# Changes to a minibinder against a Moraxellaceae galactosyltransferase

A helical methionine, flanked by a glutamate and by two loop phenylalanines, marked the largely nonpolar site examined here. The target was UDP-D-galactose:(glucosyl)lipopolysaccharide-1,6-D-galactosyltransferase from Moraxellaceae, possibly a single domain of it, and the 83-residue binder met it with two helices. All structures and binding outcomes were computed, and none was measured in the laboratory.

Target: MPDLAQGYIVHVGSFKPQKNHALLLQAYAQSSRRYPLVLVGKGVLEAQIRTQIAKLGLQDEVILAGFQSNPYPFVKNARGFVLSSDFEGMPIALMEAVALAVPAISTDCPSGPSEILPAHHLVPVGDRAALTAKLNALMDNPADFVAPFNPQFLPENVARQYMDFADATRQL

Starting binder: SSEEEEIEKKIKELKLAIAFIKRVLKQLKINLKATSKLYKKSKDPEIKEELEDKYEELKNYYNVFQQILKDVKKELKEAKKKQ

Backbone model:
Amino acid sequence: MPDLAQGYIVHVGSFKPQKNHALLLQAYAQSSRRYPLVLVGKGVLEAQIRTQIAKLGLQDEVILAGFQSNPYPFVKNARGFVLSSDFEGMPIALMEAVALAVPAISTDCPSGPSEILPAHHLVPVGDRAALTAKLNALMDNPADFVAPFNPQFLPENVARQYMDFADATRQL
Amino acid sequence: SSEEEEIEKKIKELKLAIAFIKRVLKQLKINLKATSKLYKKSKDPEIKEELEDKYEELKNYYNVFQQILKDVKKELKEAKKKQ
């Protein structure tokens, strides 16, 4: 297992298509890879994620930490946090990183990240090259990506969109 | 002094963090109730299983943010002792 004491980038989330681990792995493969990437979670895409890691030659740099009912130690001690989602109902893992003052970047997906993070922390959804560049910036200068606590940032909008997402899932 | 300014800045930041965490906890409670309500309404076994997984994820995060809140409150108490 790579030495995490020198720093690592963390992603926390279920291994489902919405989180777009494939985009993240492709962007990380093209990055400097100066720090390991830790994936915390489990889900239906685990086999595909392992296959992608092998295909990209990332076996020594990407760590599958498994499901953690409490991801707090992995997030608190991270050099940076990344979210790569195509969409979010409520980006709770991102909110955890922000609450812990951990440097964070995200796709500008619907919904939540742009209400939580300043614009320079965000990349367009699906944009591999932009995510690679932002990963490099995060790894090189993590202090630039500590989000301020905006007292007005939350809230009803994120909760409302979660309700809409849950209703949509039920109809599908 | 510089030390007094650092302590005062840290106290301000900890208070803002507490407010943020409390808002997250409030919304997690709302999402837990919504997920439970949808679970009771759903008749599709695959959707019910997905809602169970989501409920457990939200419950785990609720506990995580309660622990973060406890830790930040402890830091605030310690910082105020140095003031």

Each mutant was made from the best design so far and compared with it.

## Y61I and F65H

The Y61I/F65H mutant was predicted to engage the target far less strongly than the starting design. On binder helix 2, Y61 had rested against target P71, I92, A93 and E96, and F65 against target M95 and E96. No reliable pose emerged, possibly because a smaller isoleucine and a more polar histidine covered this patch poorly.

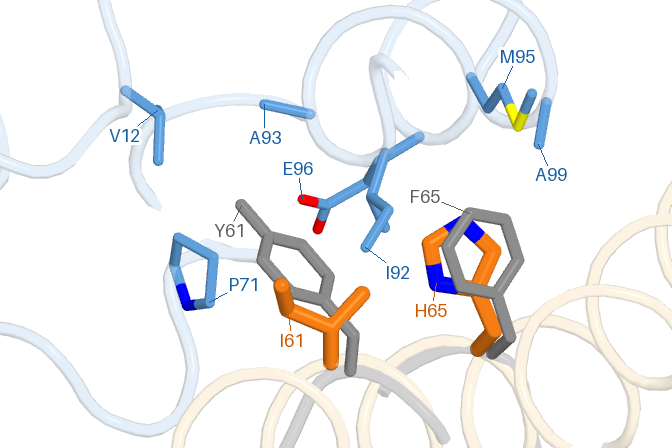
Y61I and F65H laid onto the earlier pose near target I92, M95 and E96, with old side chains gray, new ones orange and target residues blue. The close-ups each come from a single predicted structure, whose polar contacts are dashed; the text goes by what most predictions agree on, which may be fewer bonds.

## A17F and F20A

When A17F and F20A were introduced, the modelled complex was much weaker. On helix 1, A17 had touched target F149, while F20 lay among target M95, V98, A99, F149 and F153. The mutant could not be placed confidently. Alanine probably left that hydrophobic pocket empty, although the added bulk at position 17 may also have interfered.

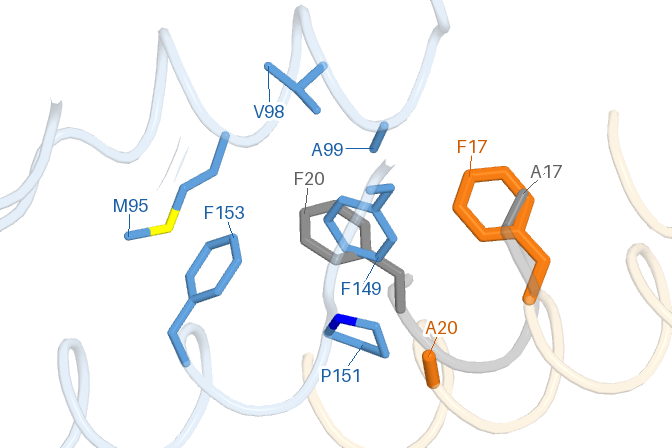
F20A and A17F with target M95, A99, F149 and F153.

## L16Y and Q27I

Our model estimated that L16Y with Q27I greatly diminished binding. Both lay on helix 1, where L16 had contacted target F149 and Q27 had contacted target P155 and A159. With no dependable pose, a poor fit of the larger tyrosine could not be distinguished from one of the branched isoleucine.

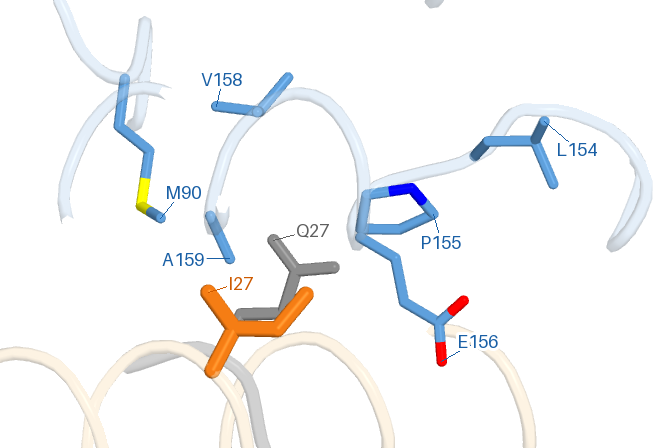
Q27I near target P155 and A159.

## F20I and Q27I

The F20I/Q27I mutant was expected to bind far less strongly than the starting design. Its placement was again uncertain. Isoleucine kept position 20 hydrophobic but lacked the broad ring that had spanned target M95, F149 and F153. Q27I, shared with the preceding mutant, was an equally possible cause.

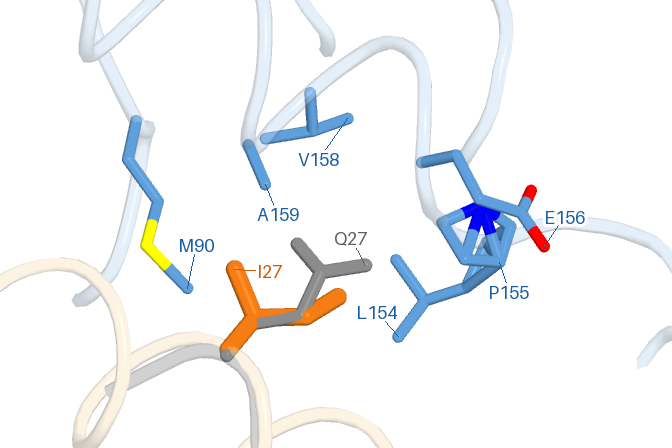
Q27I laid onto the earlier pose near target P155 and A159.

## Q27E and L38Y

With Q27E and L38Y, the predicted complex was weaker. Binder E27 only grazed target M90 and P155, whereas glutamine had packed against P155 and A159. Further along helix 1, Y38 met target M163 rather than A166, and binder T35 lost its hydrogen bond to target Y162. A short, acidic side chain may have suited the nonpolar surroundings of position 27 poorly.

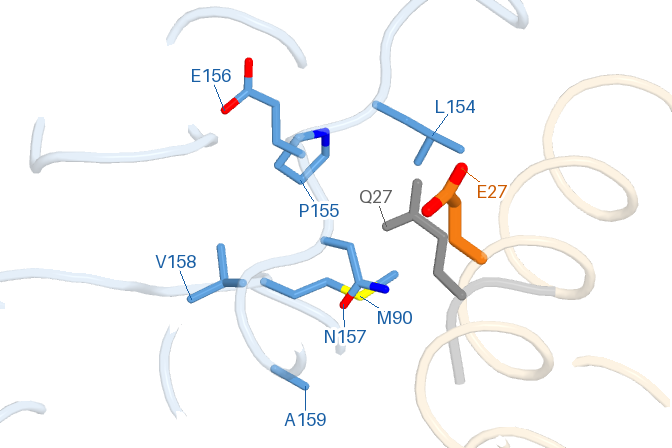
Q27E near target M90, P155 and A159.

## A34D and D71M

The model estimated that A34D and D71M sharply reduced binding. A34 on helix 1 had sat against target M163, and D71 on helix 2 had hydrogen-bonded to target Y72. No credible pose was obtained. Placing a charge beside methionine and removing a hydrogen-bond acceptor were both plausible costs.

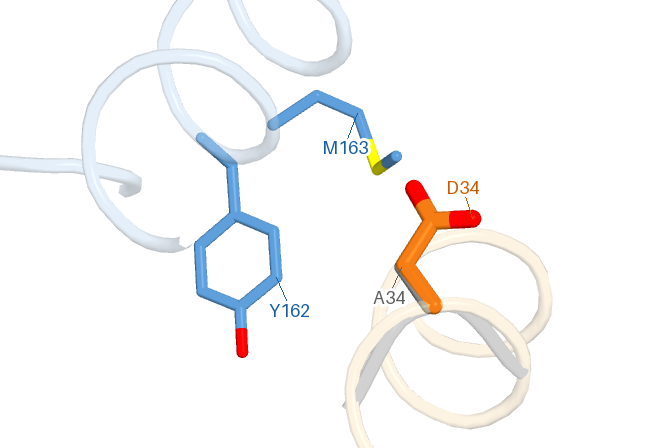
A34D laid onto the earlier pose near target Y162 and M163.

## K26I, Q27K and K54D

The K26I/Q27K/K54D mutant was predicted to engage the target more strongly than the starting design. The pose shifted, and target Y162 gained binder I26, previously a lysine without steady contact, while losing binder N31, T35 and position 54 on helix 2. Binder K27 lay against target M90, probably through its long aliphatic stem.

Binder L16, A19 and I30 also gained contacts with target L154, F153 and F165, respectively, while binder V64 loosened from target E96. This repacking may have produced the gain, which could not be assigned to one change. All three were carried forward.

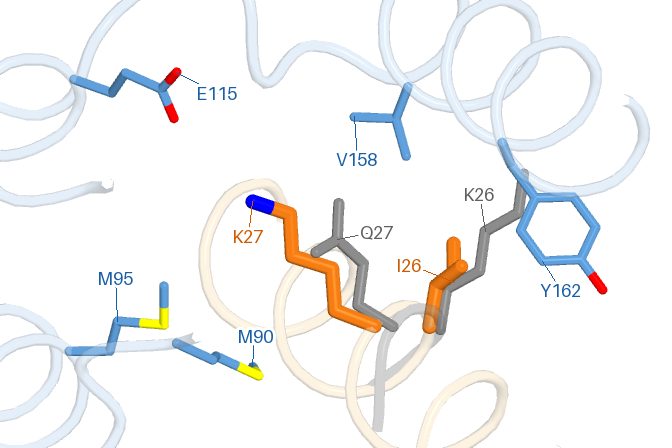
Q27K and K26I near target M90 and Y162, with the old binder laid onto the new pose.

## F20H and L28I

When F20H and L28I were introduced, the computed complex was far weaker. Binder F20 had filled the pocket at target M95 and F153, and binder L28 had packed against target M90 and I92. The pose was unresolved. Histidine would bring polar nitrogens into a hydrophobic pocket, and isoleucine branches closer to the backbone than leucine, so either could have disturbed the fit.

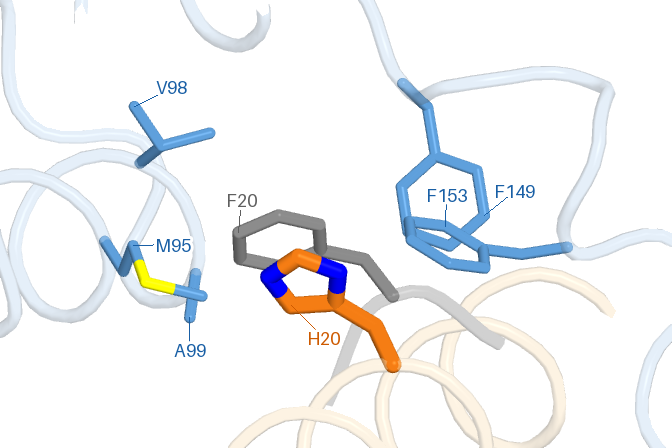
F20H among target M95, V98, A99, F149 and F153.

## R23T and V64I

Our model estimated that R23T with V64I boosted binding. On helix 1, threonine only brushed target F153, where arginine had packed. On helix 2, I64 settled against target N70, which valine had scarcely reached, and binder N60 gained a hydrogen bond to the backbone of target S69. The extra carbon may have seated helix 2 better, though neither change was tested alone. Both were retained.

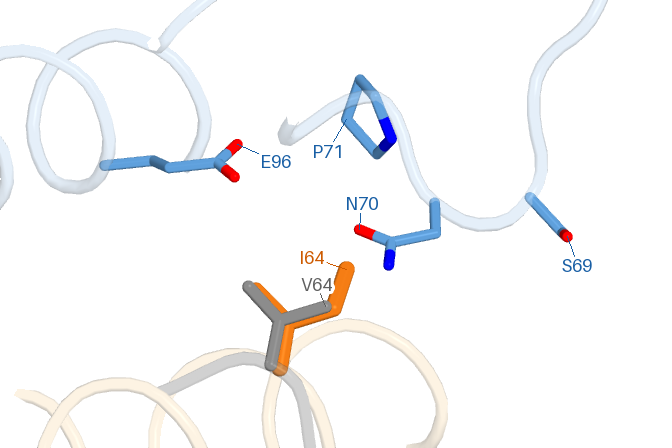
V64I near target S69, N70 and E96.

## K15V, L16Y and V24Y

The K15V/L16Y/V24Y mutant was predicted to bind much less strongly than the best design so far. On helix 1, K15 had grazed target L154, L16 had contacted target F149, P151 and L154, and V24 had rested on target M95. No trustworthy pose resulted. The tyrosines may have crowded these contacts, consistent with the earlier mutant containing L16Y.

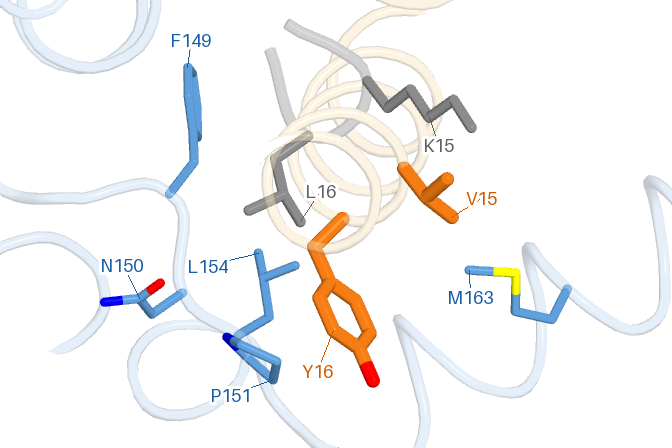
L16Y and K15V near target F149, P151 and L154.

## E13N and I68H

Once E13N and I68H were introduced, the modelled complex was tighter. Neutral N13 on helix 1 packed against target F149, which glutamate had hardly touched. On helix 2, H68 kept isoleucine's contact with target Y72 and exchanged that with L100 for a hydrogen bond to target E96. Histidine plausibly suited this spot by offering both a ring and a donor.

Binder F20 also reached target I116, K27 reached target F153, and T23 hydrogen-bonded to the F153 backbone. Binder L16 and A19 lost contact with target L154 and F153, respectively. Both changes were kept.

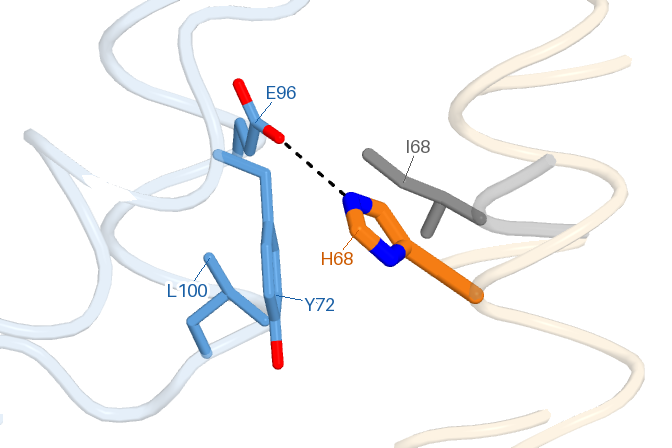
I68H with target Y72, E96 and L100.

## A19Q and D71E

The model estimated that A19Q and D71E left binding about the same. Unlike alanine, Q19 on helix 1 hydrogen-bonded to the backbone of target P151 and touched target L154. Binder K27 gained target M95, while position 71 now made no steady contact as either acid. The added contacts brought no evident benefit, and the changes were not kept.

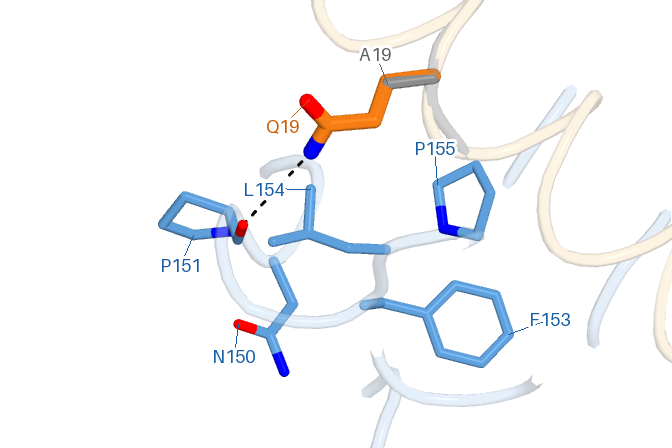
A19Q near target P151 and L154.

## F20Q, K22L and I26L

The F20Q/K22L/I26L mutant was expected to engage the target far less strongly than the best design so far. Binder K22 had lacked a steady contact, and binder I26 had by then moved onto target P155. Although the pose was uncertain, replacing the ring of F20 with a polar amide in its hydrophobic pocket seemed the likeliest cause.

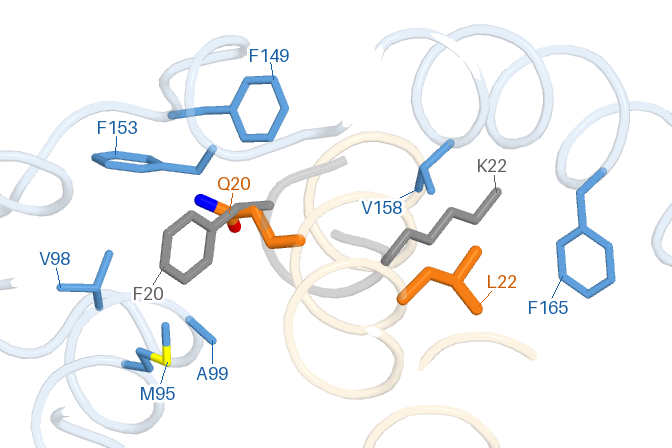
F20Q and K22L with target M95, F149, F153 and V158.

## A17K and N31E

With A17K and N31E on helix 1, the predicted complex was weaker. K17 kept alanine's contact with target F149 and added a hydrogen bond to the backbone of target A99. E31, like asparagine, made only marginal contact. Binder F20 lost target I116 and binder K27 lost target F153, suggesting that looser central packing outweighed the new bond.

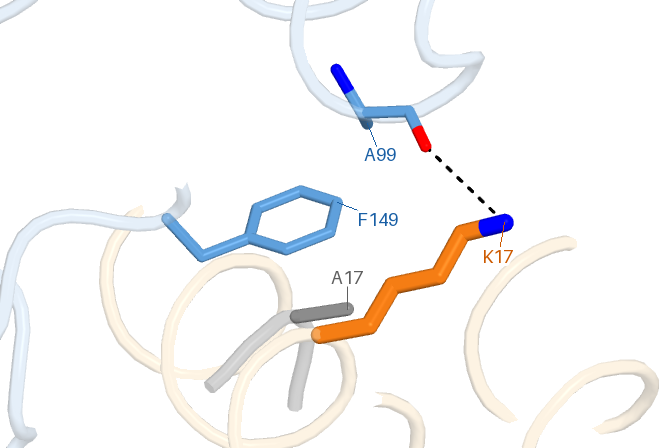
A17K with target A99 and F149.

## A17F, Y62E and F65Y

Our model estimated that A17F, Y62E and F65Y greatly diminished binding. In a shifted pose, binder F17 lay against target Y72 and L100 instead of F149. Binder Y65 hydrogen-bonded to target E96 but traded M95 for I92, and position 62 had no steady contact before or after. Binder F20 lost target V98 and I116, and binder V24 lost target M95. The larger side chains may have displaced helix 1.

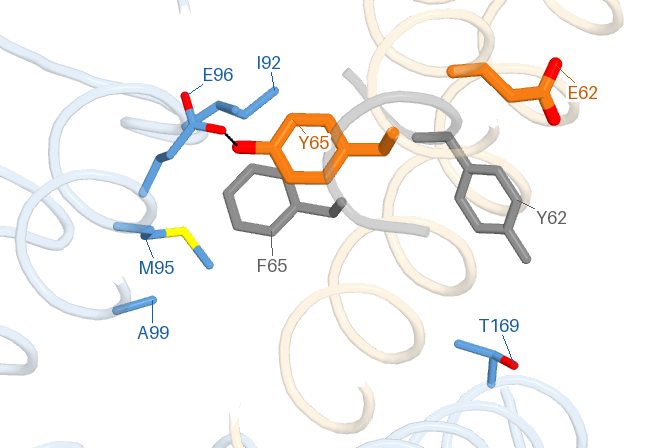
F65Y and Y62E with target I92, M95 and E96.

## K22Y and I30M

The K22Y/I30M mutant was predicted to bind far less strongly than the best design so far. On helix 1, Y22 made new contacts with target V158 and Y162, while M30 lost isoleucine's hold on Y162. Binder I26 reached target Q161, and binder D54 formed a salt bridge with target K16. However, binder F20 lost target I116, and binder T23 and K27 lost their hydrogen bond and packing, respectively, with target F153. The peripheral gains apparently came at the center's expense.

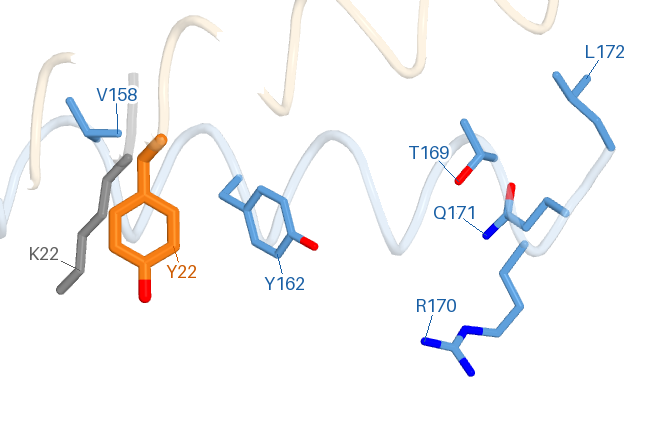
K22Y near target V158 and Y162.

## Overall design and preferences of the site

The best design carried E13N, R23T, K26I, Q27K, K54D, V64I and I68H. It was predicted to bind far better than the starting design, with a confidently modelled interface.

Final binder: SSEEEEIEKKIKNLKLAIAFIKTVLIKLKINLKATSKLYKKSKDPEIKEELEDDYEELKNYYNIFQQHLKDVKKELKEAKKKQ

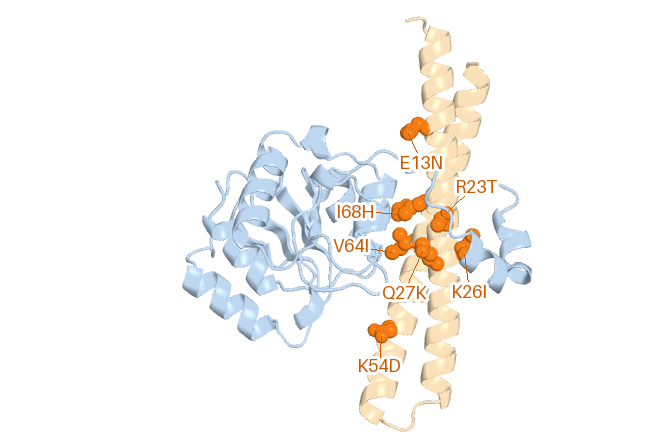
The final complex, with the target pale blue, the binder pale orange and side chains differing from the start as orange spheres.

The predictions favored a binder phenylalanine at position 20, enclosed by target M95, V98, A99, I116, F149 and F153. Around it, they favored binder N13, L16 and a small A17 against target F149, a compact V24 on target M95, and T23 bonded to the target F153 backbone. Binder K27 and L28 covered target M90, while the nonpolar I26 and I30 met target P155 and Y162.

On helix 2, the predictions favored aromatic Y61 and F65 over target I92 and M95, I64 against target N70, and a hydrogen-bonding H68 beside target Y72 and E96. They disfavored smaller or polar replacements for F20, bulky residues at binder positions 16, 17 and 24, and peripheral contacts that loosened the central pocket. Because every mutant combined changes, these preferences remained inferences for any single position.